Q: What surface does this antibody Fv cover on its target, a bacterial YopX protein domain-containing protein?

The target sequence is: MDKNLNKFIYDRHSNIIFSLQNSRIRGIKFHNKTLTLKPDTLFRYIDNEEKEYTGEICFKNCDLDLCSVLIFNKTLGKGRFMGNAVSLEEFMGSHKDSEFEIITEGYFGNTTTYSGWLWDEGKNPVSAIMYIWNSGNMEYCIDGEI

The starting design is: VH: QVQLQESGPGLVKPSETLSLTCTVSGFSVGDYMLHWVRQAPGKGLEWLGVISETLPTEYNTPFTSRLTISVDTSKNQFSLKLSSVTAADTAVYYCARDAWGEFGHWGQGTLVTVSS VL: EIVLTQSPDFQSVTPKEKVTITCRASQSVITRVHWYQQKPDQSPKLLIKHASTLLSGIPSRFSGSGSGTDFTLTINSLEAEDAATYYCQQYYSDPITFGQGTKLEIK

Predicted starting complex, target first:
Amino acid sequence: MDKNLNKFIYDRHSNIIFSLQNSRIRGIKFHNKTLTLKPDTLFRYIDNEEKEYTGEICFKNCDLDLCSVLIFNKTLGKGRFMGNAVSLEEFMGSHKDSEFEIITEGYFGNTTTYSGWLWDEGKNPVSAIMYIWNSGNMEYCIDGEI
Amino acid sequence: QVQLQESGPGLVKPSETLSLTCTVSGFSVGDYMLHWVRQAPGKGLEWLGVISETLPTEYNTPFTSRLTISVDTSKNQFSLKLSSVTAADTAVYYCARDAWGEFGHWGQGTLVTVSS
Amino acid sequence: EIVLTQSPDFQSVTPKEKVTITCRASQSVITRVHWYQQKPDQSPKLLIKHASTLLSGIPSRFSGSGSGTDFTLTINSLEAEDAATYYCQQYYSDPITFGQGTKLEIK
């Protein structure tokens, strides 16, 4: 069987194929210039129906030096709302057991933006924004329908 | 050690307000999402609501008009008030700490009986 | 509200047997299901998170599987101390809901 049977290449000038809204990213890998995100689900709309899938999102020809995560250290409530920016490589090392819950997603040029909640160490979530730069394709590698 | 302990009156009269406090140690109430769950005798678990410093307080739909959950960070406690109680509110009440939607730490539970 | 329906409600089981408990959700919860064990007069104890991830310190005879609407807790070679009531719980959407429970007894 062709290993690419469930692979979808996303052209950023076309309609979105899959949505990650409400997904939780539970793993991030980087290998051979490919950044791979592992959500717990991907959503696709077919014939006015929402379908749920398991799989991965790959960012080809990704430069980690151009990728970052803005993590807010204070949330609503007491004190000033503050944050820190870290490289995505540093984030992968320091937050390897965290879950990034995607609320909004944006695609423009070579930049992908995911905004949402970062869940770490079981504590209350904080706001976070992930910036991904890649000059190659975005690809959805689908394992199957839920 | 992470510990949660429920306290409050074990007997409440119908139409009055049920009031419970969860005292915690080993963590700050301000750092975690905190839940109340109850269990009527011989029945299953029923989620009541959640409080945190980062997200809005939420209550299970049947309780939205009667239930208030609050936190006192200076005492490291959070509390439940359930107004206008009836015999149907007789249950063991648990406080629990949330981590990623899972309840890994629970109090021992306290039985509250609603009776004349 | 997402309703979780467990099966069976009750099962009398011989030690060393394999036990299967099911949990069916009224809509997809993807893999956002946890399993708890509750012994008499004790608070619930988390066994399995995210449908299939066994918590540290939980015996390997426990396992979980499933996705979407159908989930299974399996106990391979039941031990006497496994007599308890088991609950599934979804965290896909509020309100958080639990299954009605499955009681296992030793016979």

A: It covers several strands and neighbouring loops. The heavy chain sits over target Trp117, Trp119 and the loop from Glu121 to Pro125. The light chain faces a charged patch that includes target Arg24, Arg26, Asp40 and Glu52. Numbering is sequential along each chain. All structures and binding outcomes here are computed, not measured.

Q: Each round is compared with the baseline, the best design so far. What does heavy Thr54→Gly do?

A: This CDR-H2 threonine rests against target Thr75 and Asn124. Glycine scores below it. The mutant cannot be placed reliably on the target, so lost side-chain packing is only a possible explanation.

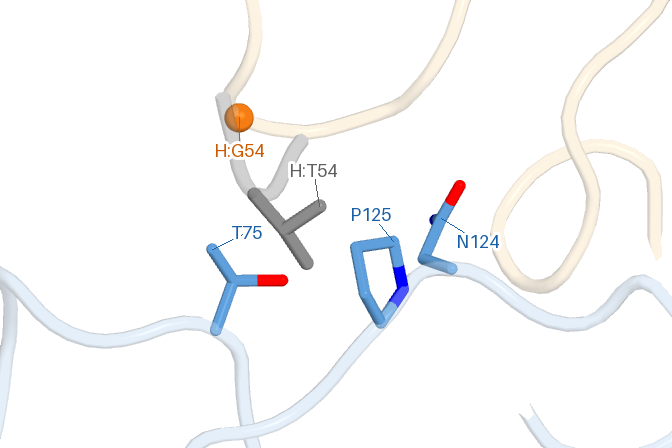
Heavy Thr54→Gly is shown with the old side chain gray, the new residue orange, and target Thr75, Asn124 and Pro125 blue. Only one of the repeated predictions is pictured each time, with dashes for its possible hydrogen bonds; the discussion ignores those that don't recur across predictions.

Q: And light Ile30→Leu?

A: The isoleucine, in CDR-L1, touches target Thr41 and Ile146. Computed binding goes down. There is no trustworthy structure to inspect, but since the two residues are isomers, shape may matter here.

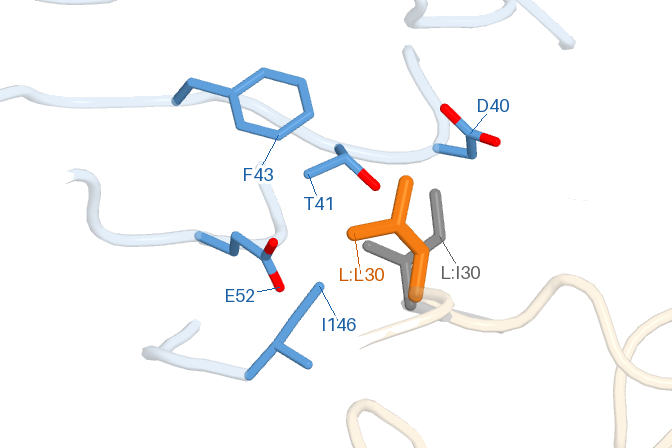
Light Ile30→Leu is shown near target Asp40, Thr41 and Ile146.

Q: What about light Arg32→Gln?

A: This CDR-L1 arginine forms a salt bridge with target Asp40 and a hydrogen bond to the target's Asn22 backbone, while lying near the like charges of target Arg24 and Arg26. The mutation is predicted to weaken binding. Its contacts are uncertain, though neutral glutamine cannot keep a salt bridge.

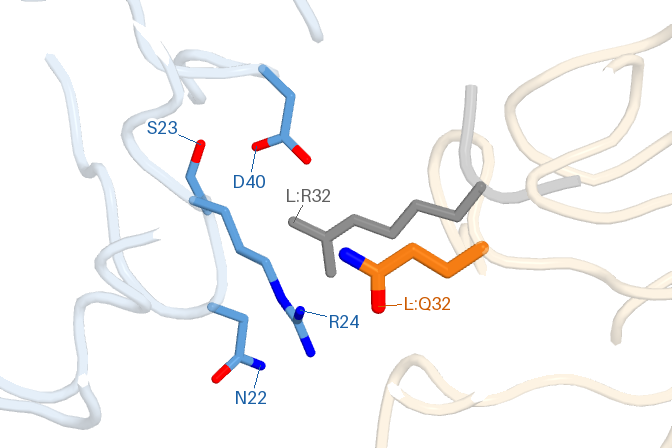
Light Arg32→Gln appears beside target Asn22, Arg24 and Asp40.

Q: How does light Thr53→Glu fare?

A: This CDR-L2 threonine has no lasting contact with the target. The mutant scores above the start and becomes the baseline. Glutamate makes no stable contact either, while light His50 loses hydrogen bonds to target Arg26 and Glu99, and heavy Thr54 leaves target Thr75. The contacts do not explain the gain.

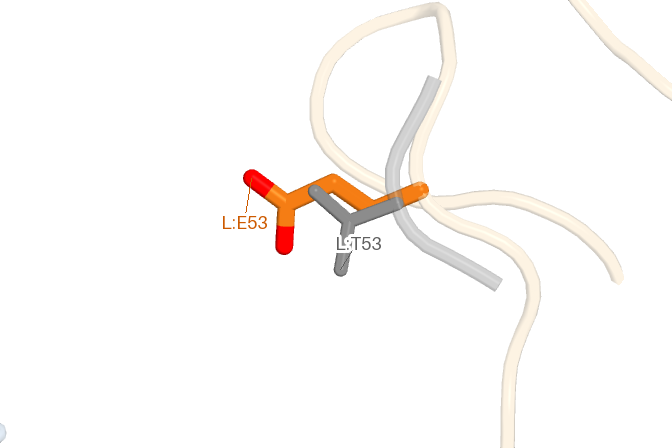
Light Thr53→Glu is shown with no target residue close enough to draw.

Q: What happens with light Tyr92→Arg?

A: The tyrosine, in CDR-L3, only grazes target Asn22, Phe43, Glu50 and Glu52. Arginine is predicted to improve binding and is kept. It forms a salt bridge with target Glu52, and light His50 regains its bond to target Glu99. A long, positive side chain probably suits this acidic spot.

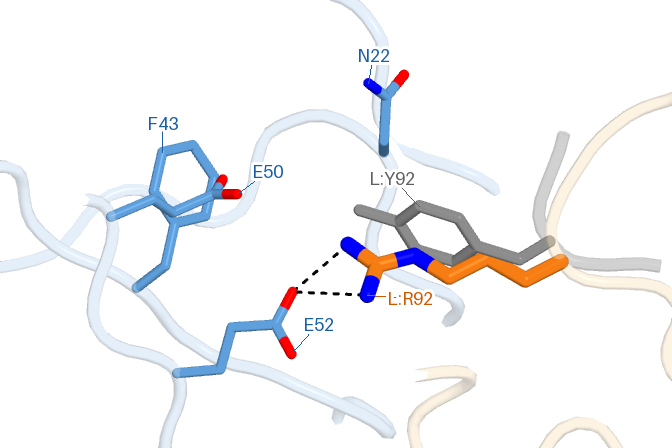
Light Tyr92→Arg appears among target Asn22, Phe43, Glu50 and Glu52.

Q: And light Arg92→Leu, at the same position?

A: This replaces the arginine paired with target Glu52. By the model, the mutant is less likely to bind, so arginine stays. Leucine finds no steady partner, and the missing charge pair seems to outweigh a hydrogen bond gained between heavy Trp100 and the target's Trp119 backbone.

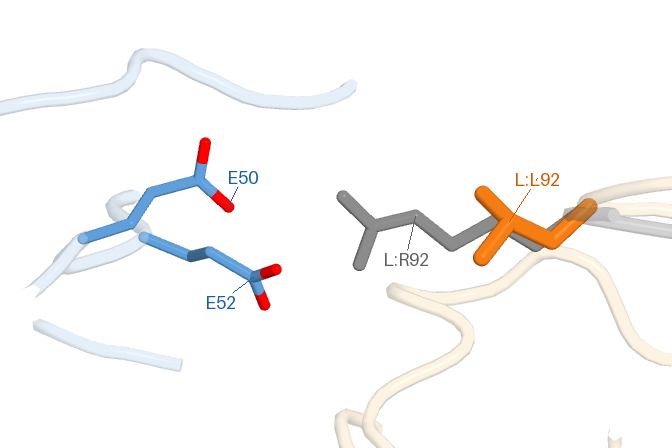
Light Arg92→Leu is drawn with target Glu50 and Glu52.

Q: What does light Arg32→Gly do?

A: It removes the side chain that holds target Asp40 and the target's Asn22 backbone. Computed binding falls steeply. Glycine makes no lasting contact, light Arg92 switches from target Glu52 to Asp40, and light His50 loses target Arg26 and Glu99. The arginine at light position 32 may therefore help organize its neighbours too.

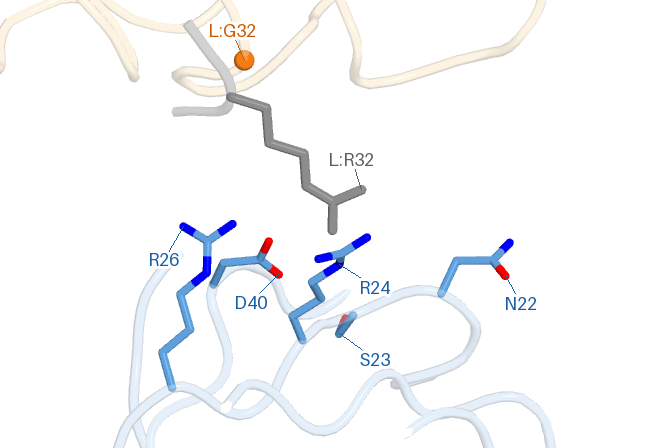
Light Arg32→Gly is shown near target Asn22, Arg24, Arg26 and Asp40.

Q: How about light Ile30→His?

A: In this baseline, the isoleucine lies against target Asp40 and Thr41. Histidine is predicted to impair binding. It touches target Thr41, Phe43 and Glu52, while light His50 loses its bond to target Glu99. The flat, polar ring may fit less well despite reaching other residues.

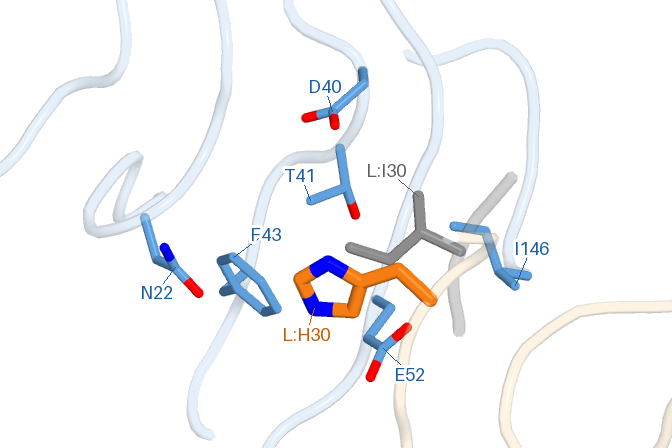
Light Ile30→His appears with target Asp40, Thr41, Phe43 and Glu52.

Q: And light Val33→Leu?

A: This CDR-L1 valine does not consistently touch the target. Computed binding goes up, and leucine joins the baseline. It also lacks a steady contact. Elsewhere, heavy Trp100 gains a hydrogen bond to the target's Asp97 backbone, and light His50 loses its bond to target Glu99. An indirect effect on loop shape is possible, but the contacts give no clear reason.

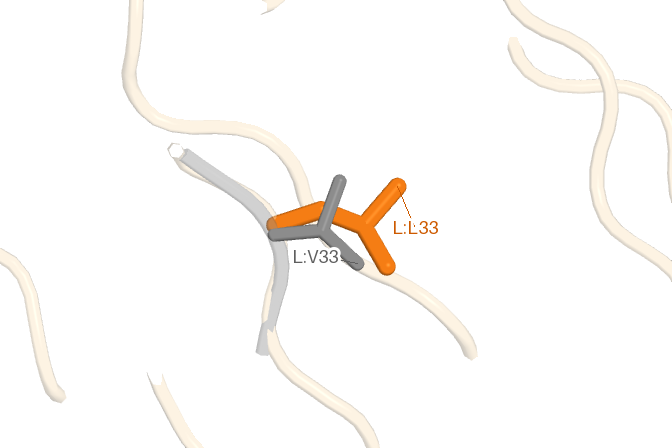
Light Val33→Leu is shown without target residues, as none is near enough.

Q: What comes of light Arg32→Thr?

A: The arginine still bonds to target Asp40 and Asn22. Threonine scores far below the baseline. It holds no target residue steadily, and light Ile30 loses contact with target Asp40. It is probably too short to reach arginine's partners, and it lacks the charge.

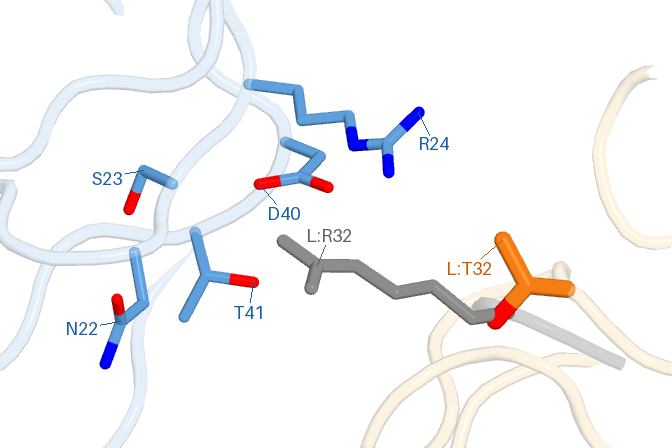
Light Arg32→Thr is drawn beside target Asn22, Arg24 and Asp40.

Q: What about heavy Trp100→Ser?

A: This CDR-H3 tryptophan lies against target Glu99, Glu121 and Gly122 and bonds to the target's Asp97 backbone. The mutation is predicted to strengthen binding and is carried forward. Serine hydrogen-bonds to the target's Glu121 backbone. The backbone of heavy Met33 trades target Asn124 for Gly122, that of heavy Glu53 bonds to target Asn124, and heavy Leu55 reaches target Trp119. Removing the bulky ring may let the heavy chain settle better around the target loop.

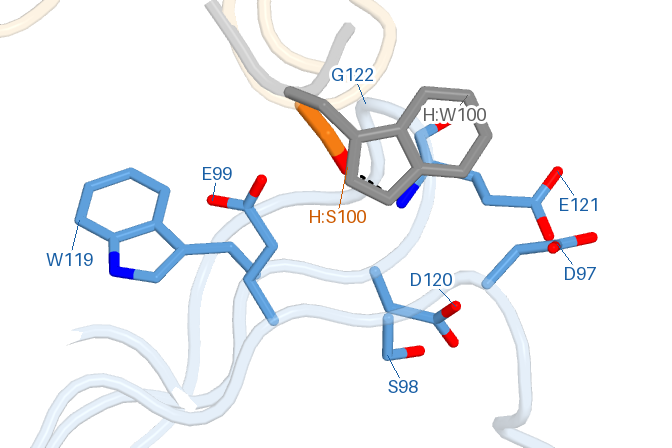
Heavy Trp100→Ser appears with target Asp97, Glu99, Glu121 and Gly122.

Q: How does light Arg32→Tyr fare?

A: Besides bonding to target Asn22 and Asp40, the arginine now leans on target Arg24. Tyrosine is predicted to weaken binding greatly. It hydrogen-bonds to both target Asp40 and the Asn22 backbone, but the salt bridge is gone, as are the new backbone bonds of heavy Met33 and Glu53. Alongside glutamine, glycine and threonine, this suggests that positive charge matters as well as reach.

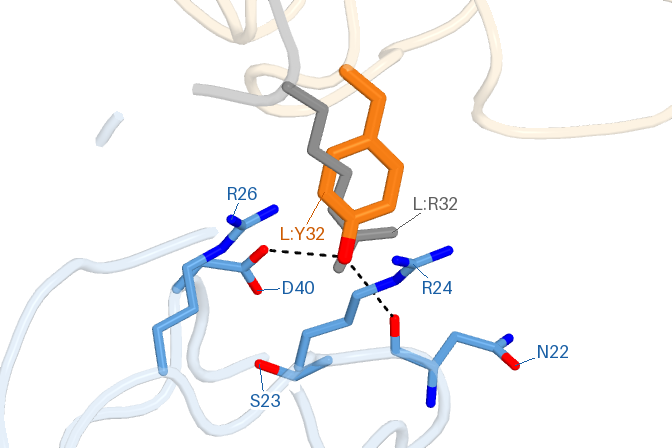
Light Arg32→Tyr is shown among target Asn22, Arg24, Arg26 and Asp40.

Q: And heavy Thr54→Lys?

A: The threonine now touches target Asn124 and hydrogen-bonds to the target's Pro125 backbone. Lysine scores below the baseline. It still touches target Asn124 but bonds to the target's Asn73 backbone instead, while heavy Glu53 and Ser100 lose their hydrogen bonds to the target. Given the glycine result, a compact polar side chain seems to fit here.

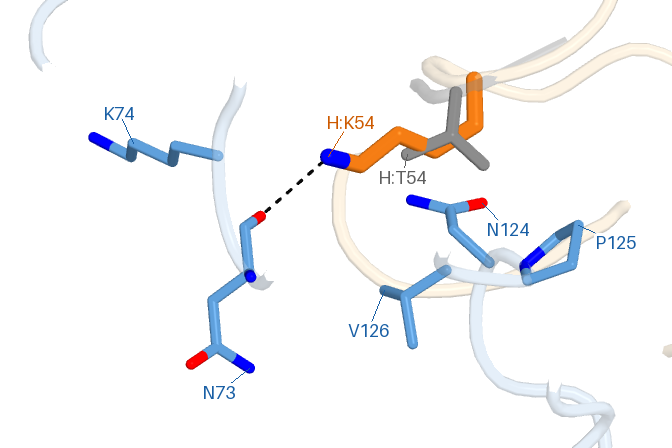
Heavy Thr54→Lys is drawn near target Asn73, Asn124 and Pro125.

Q: What does light Ile30→Ser do?

A: The isoleucine sits against target Asp40 and Thr41. With serine, the model finds binding less likely. The hydroxyl bonds to target Thr41, which apparently does not repay the lost nonpolar packing.

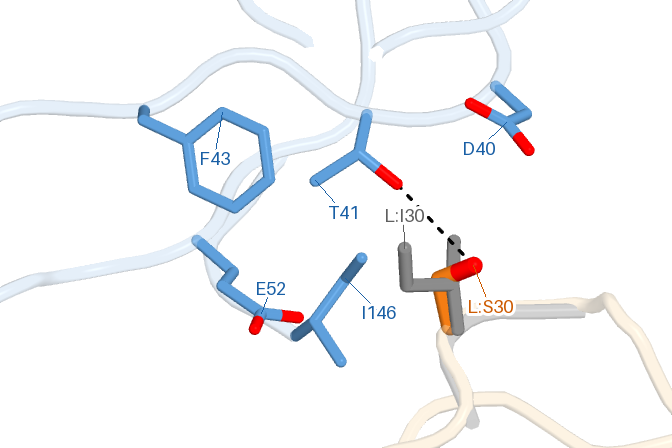
Light Ile30→Ser appears beside target Asp40, Thr41 and Phe43.

Q: What happens with light Arg92→Phe?

A: The arginine now forms salt bridges with target Glu50 and Glu52. Computed binding drops. Phenylalanine merely brushes target Asn22, and light Tyr91 loses a hydrogen bond to target Glu99. Like tyrosine and leucine, it offers the glutamates no opposite charge, which is the likely cost.

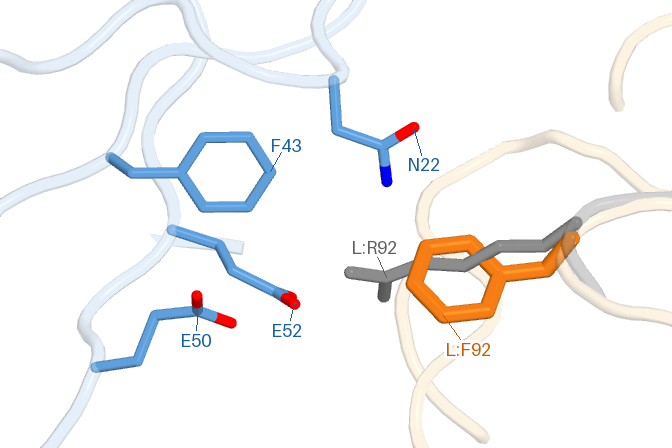
Light Arg92→Phe is shown with target Asn22, Glu50 and Glu52.

Q: How about light Ile30→Gln?

A: Again the isoleucine starts against target Asp40 and Thr41. The mutation is predicted to impair binding. Glutamine touches and hydrogen-bonds to target Thr41, but light Arg32 no longer rests on target Arg24. Since leucine, histidine and serine also fall short, the site seems to prefer isoleucine's nonpolar shape, branched close to the backbone.

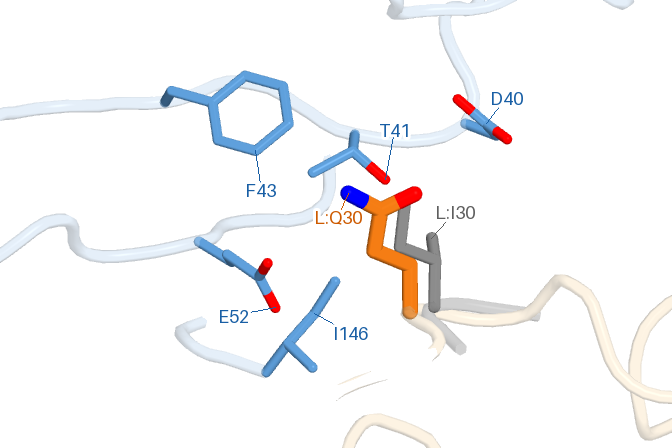
Light Ile30→Gln is drawn near target Asp40, Thr41 and Ile146.

Q: And heavy Asp98→Gly?

A: This CDR-H3 aspartate rests against target Gly122. Glycine scores above the baseline and is kept. It has only a glancing contact with target Gly122, but heavy Ala99 now meets target Trp119 and Gly122, and heavy Ser100 moves its hydrogen bond from target Glu121 to Arg24. Glycine's flexibility may let its neighbours fit better, and removing a negative charge near acidic target residues might also help.

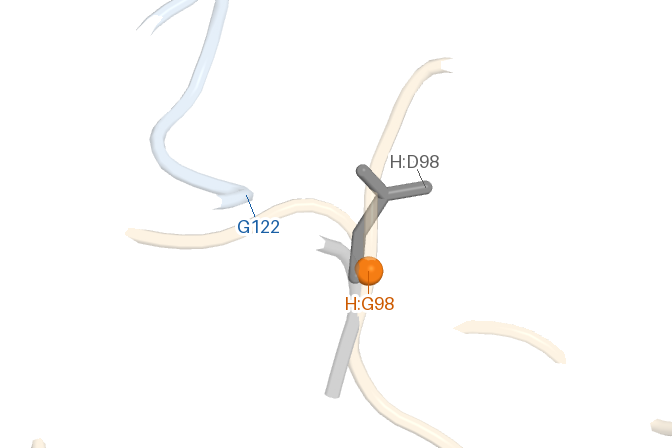
Heavy Asp98→Gly appears beside target Gly122.

Q: Which design comes out best overall?

A: The one carrying light Val33→Leu, Thr53→Glu and Tyr92→Arg with heavy Asp98→Gly and Trp100→Ser. It scores far above the start, and its interface is predicted with confidence.

Its sequence is: VH: QVQLQESGPGLVKPSETLSLTCTVSGFSVGDYMLHWVRQAPGKGLEWLGVISETLPTEYNTPFTSRLTISVDTSKNQFSLKLSSVTAADTAVYYCARGASGEFGHWGQGTLVTVSS VL: EIVLTQSPDFQSVTPKEKVTITCRASQSVITRLHWYQQKPDQSPKLLIKHASELLSGIPSRFSGSGSGTDFTLTINSLEAEDAATYYCQQYRSDPITFGQGTKLEIK

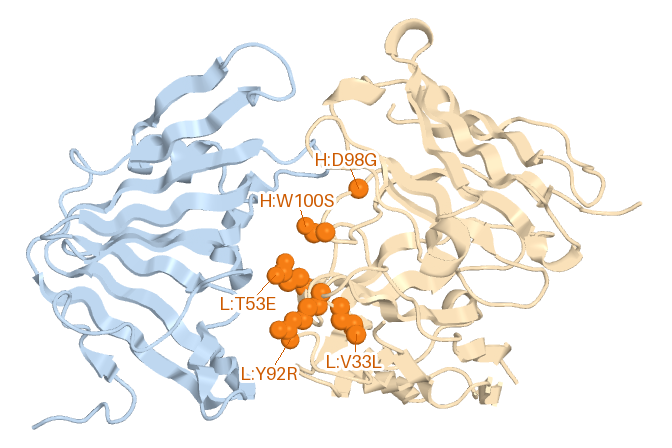
The whole final complex shows the target in pale blue, the binder in pale orange, and side chains that differ from the start as orange spheres.

Q: What does this target want from a binder?

A: On the light chain, the predictions favor arginine at 32 to pair with target Asp40, arginine at 92 for target Glu50 and Glu52, and isoleucine at 30 against target Asp40 and Thr41. They also favor light Leu33 and Glu53, for reasons the contacts leave open.

On the heavy chain, the modelled grip comes from backbone hydrogen bonds to target Gly122 and Asn124, with nonpolar heavy Met33 and Leu55 covering target Trp119 and Pro125. The predictions favor threonine at heavy 54 and small residues at heavy 98 and 100.

They argue against glycine or lysine at heavy 54, polar or differently branched side chains at light 30, and giving up the positive charge at light 92 or, above all, light 32.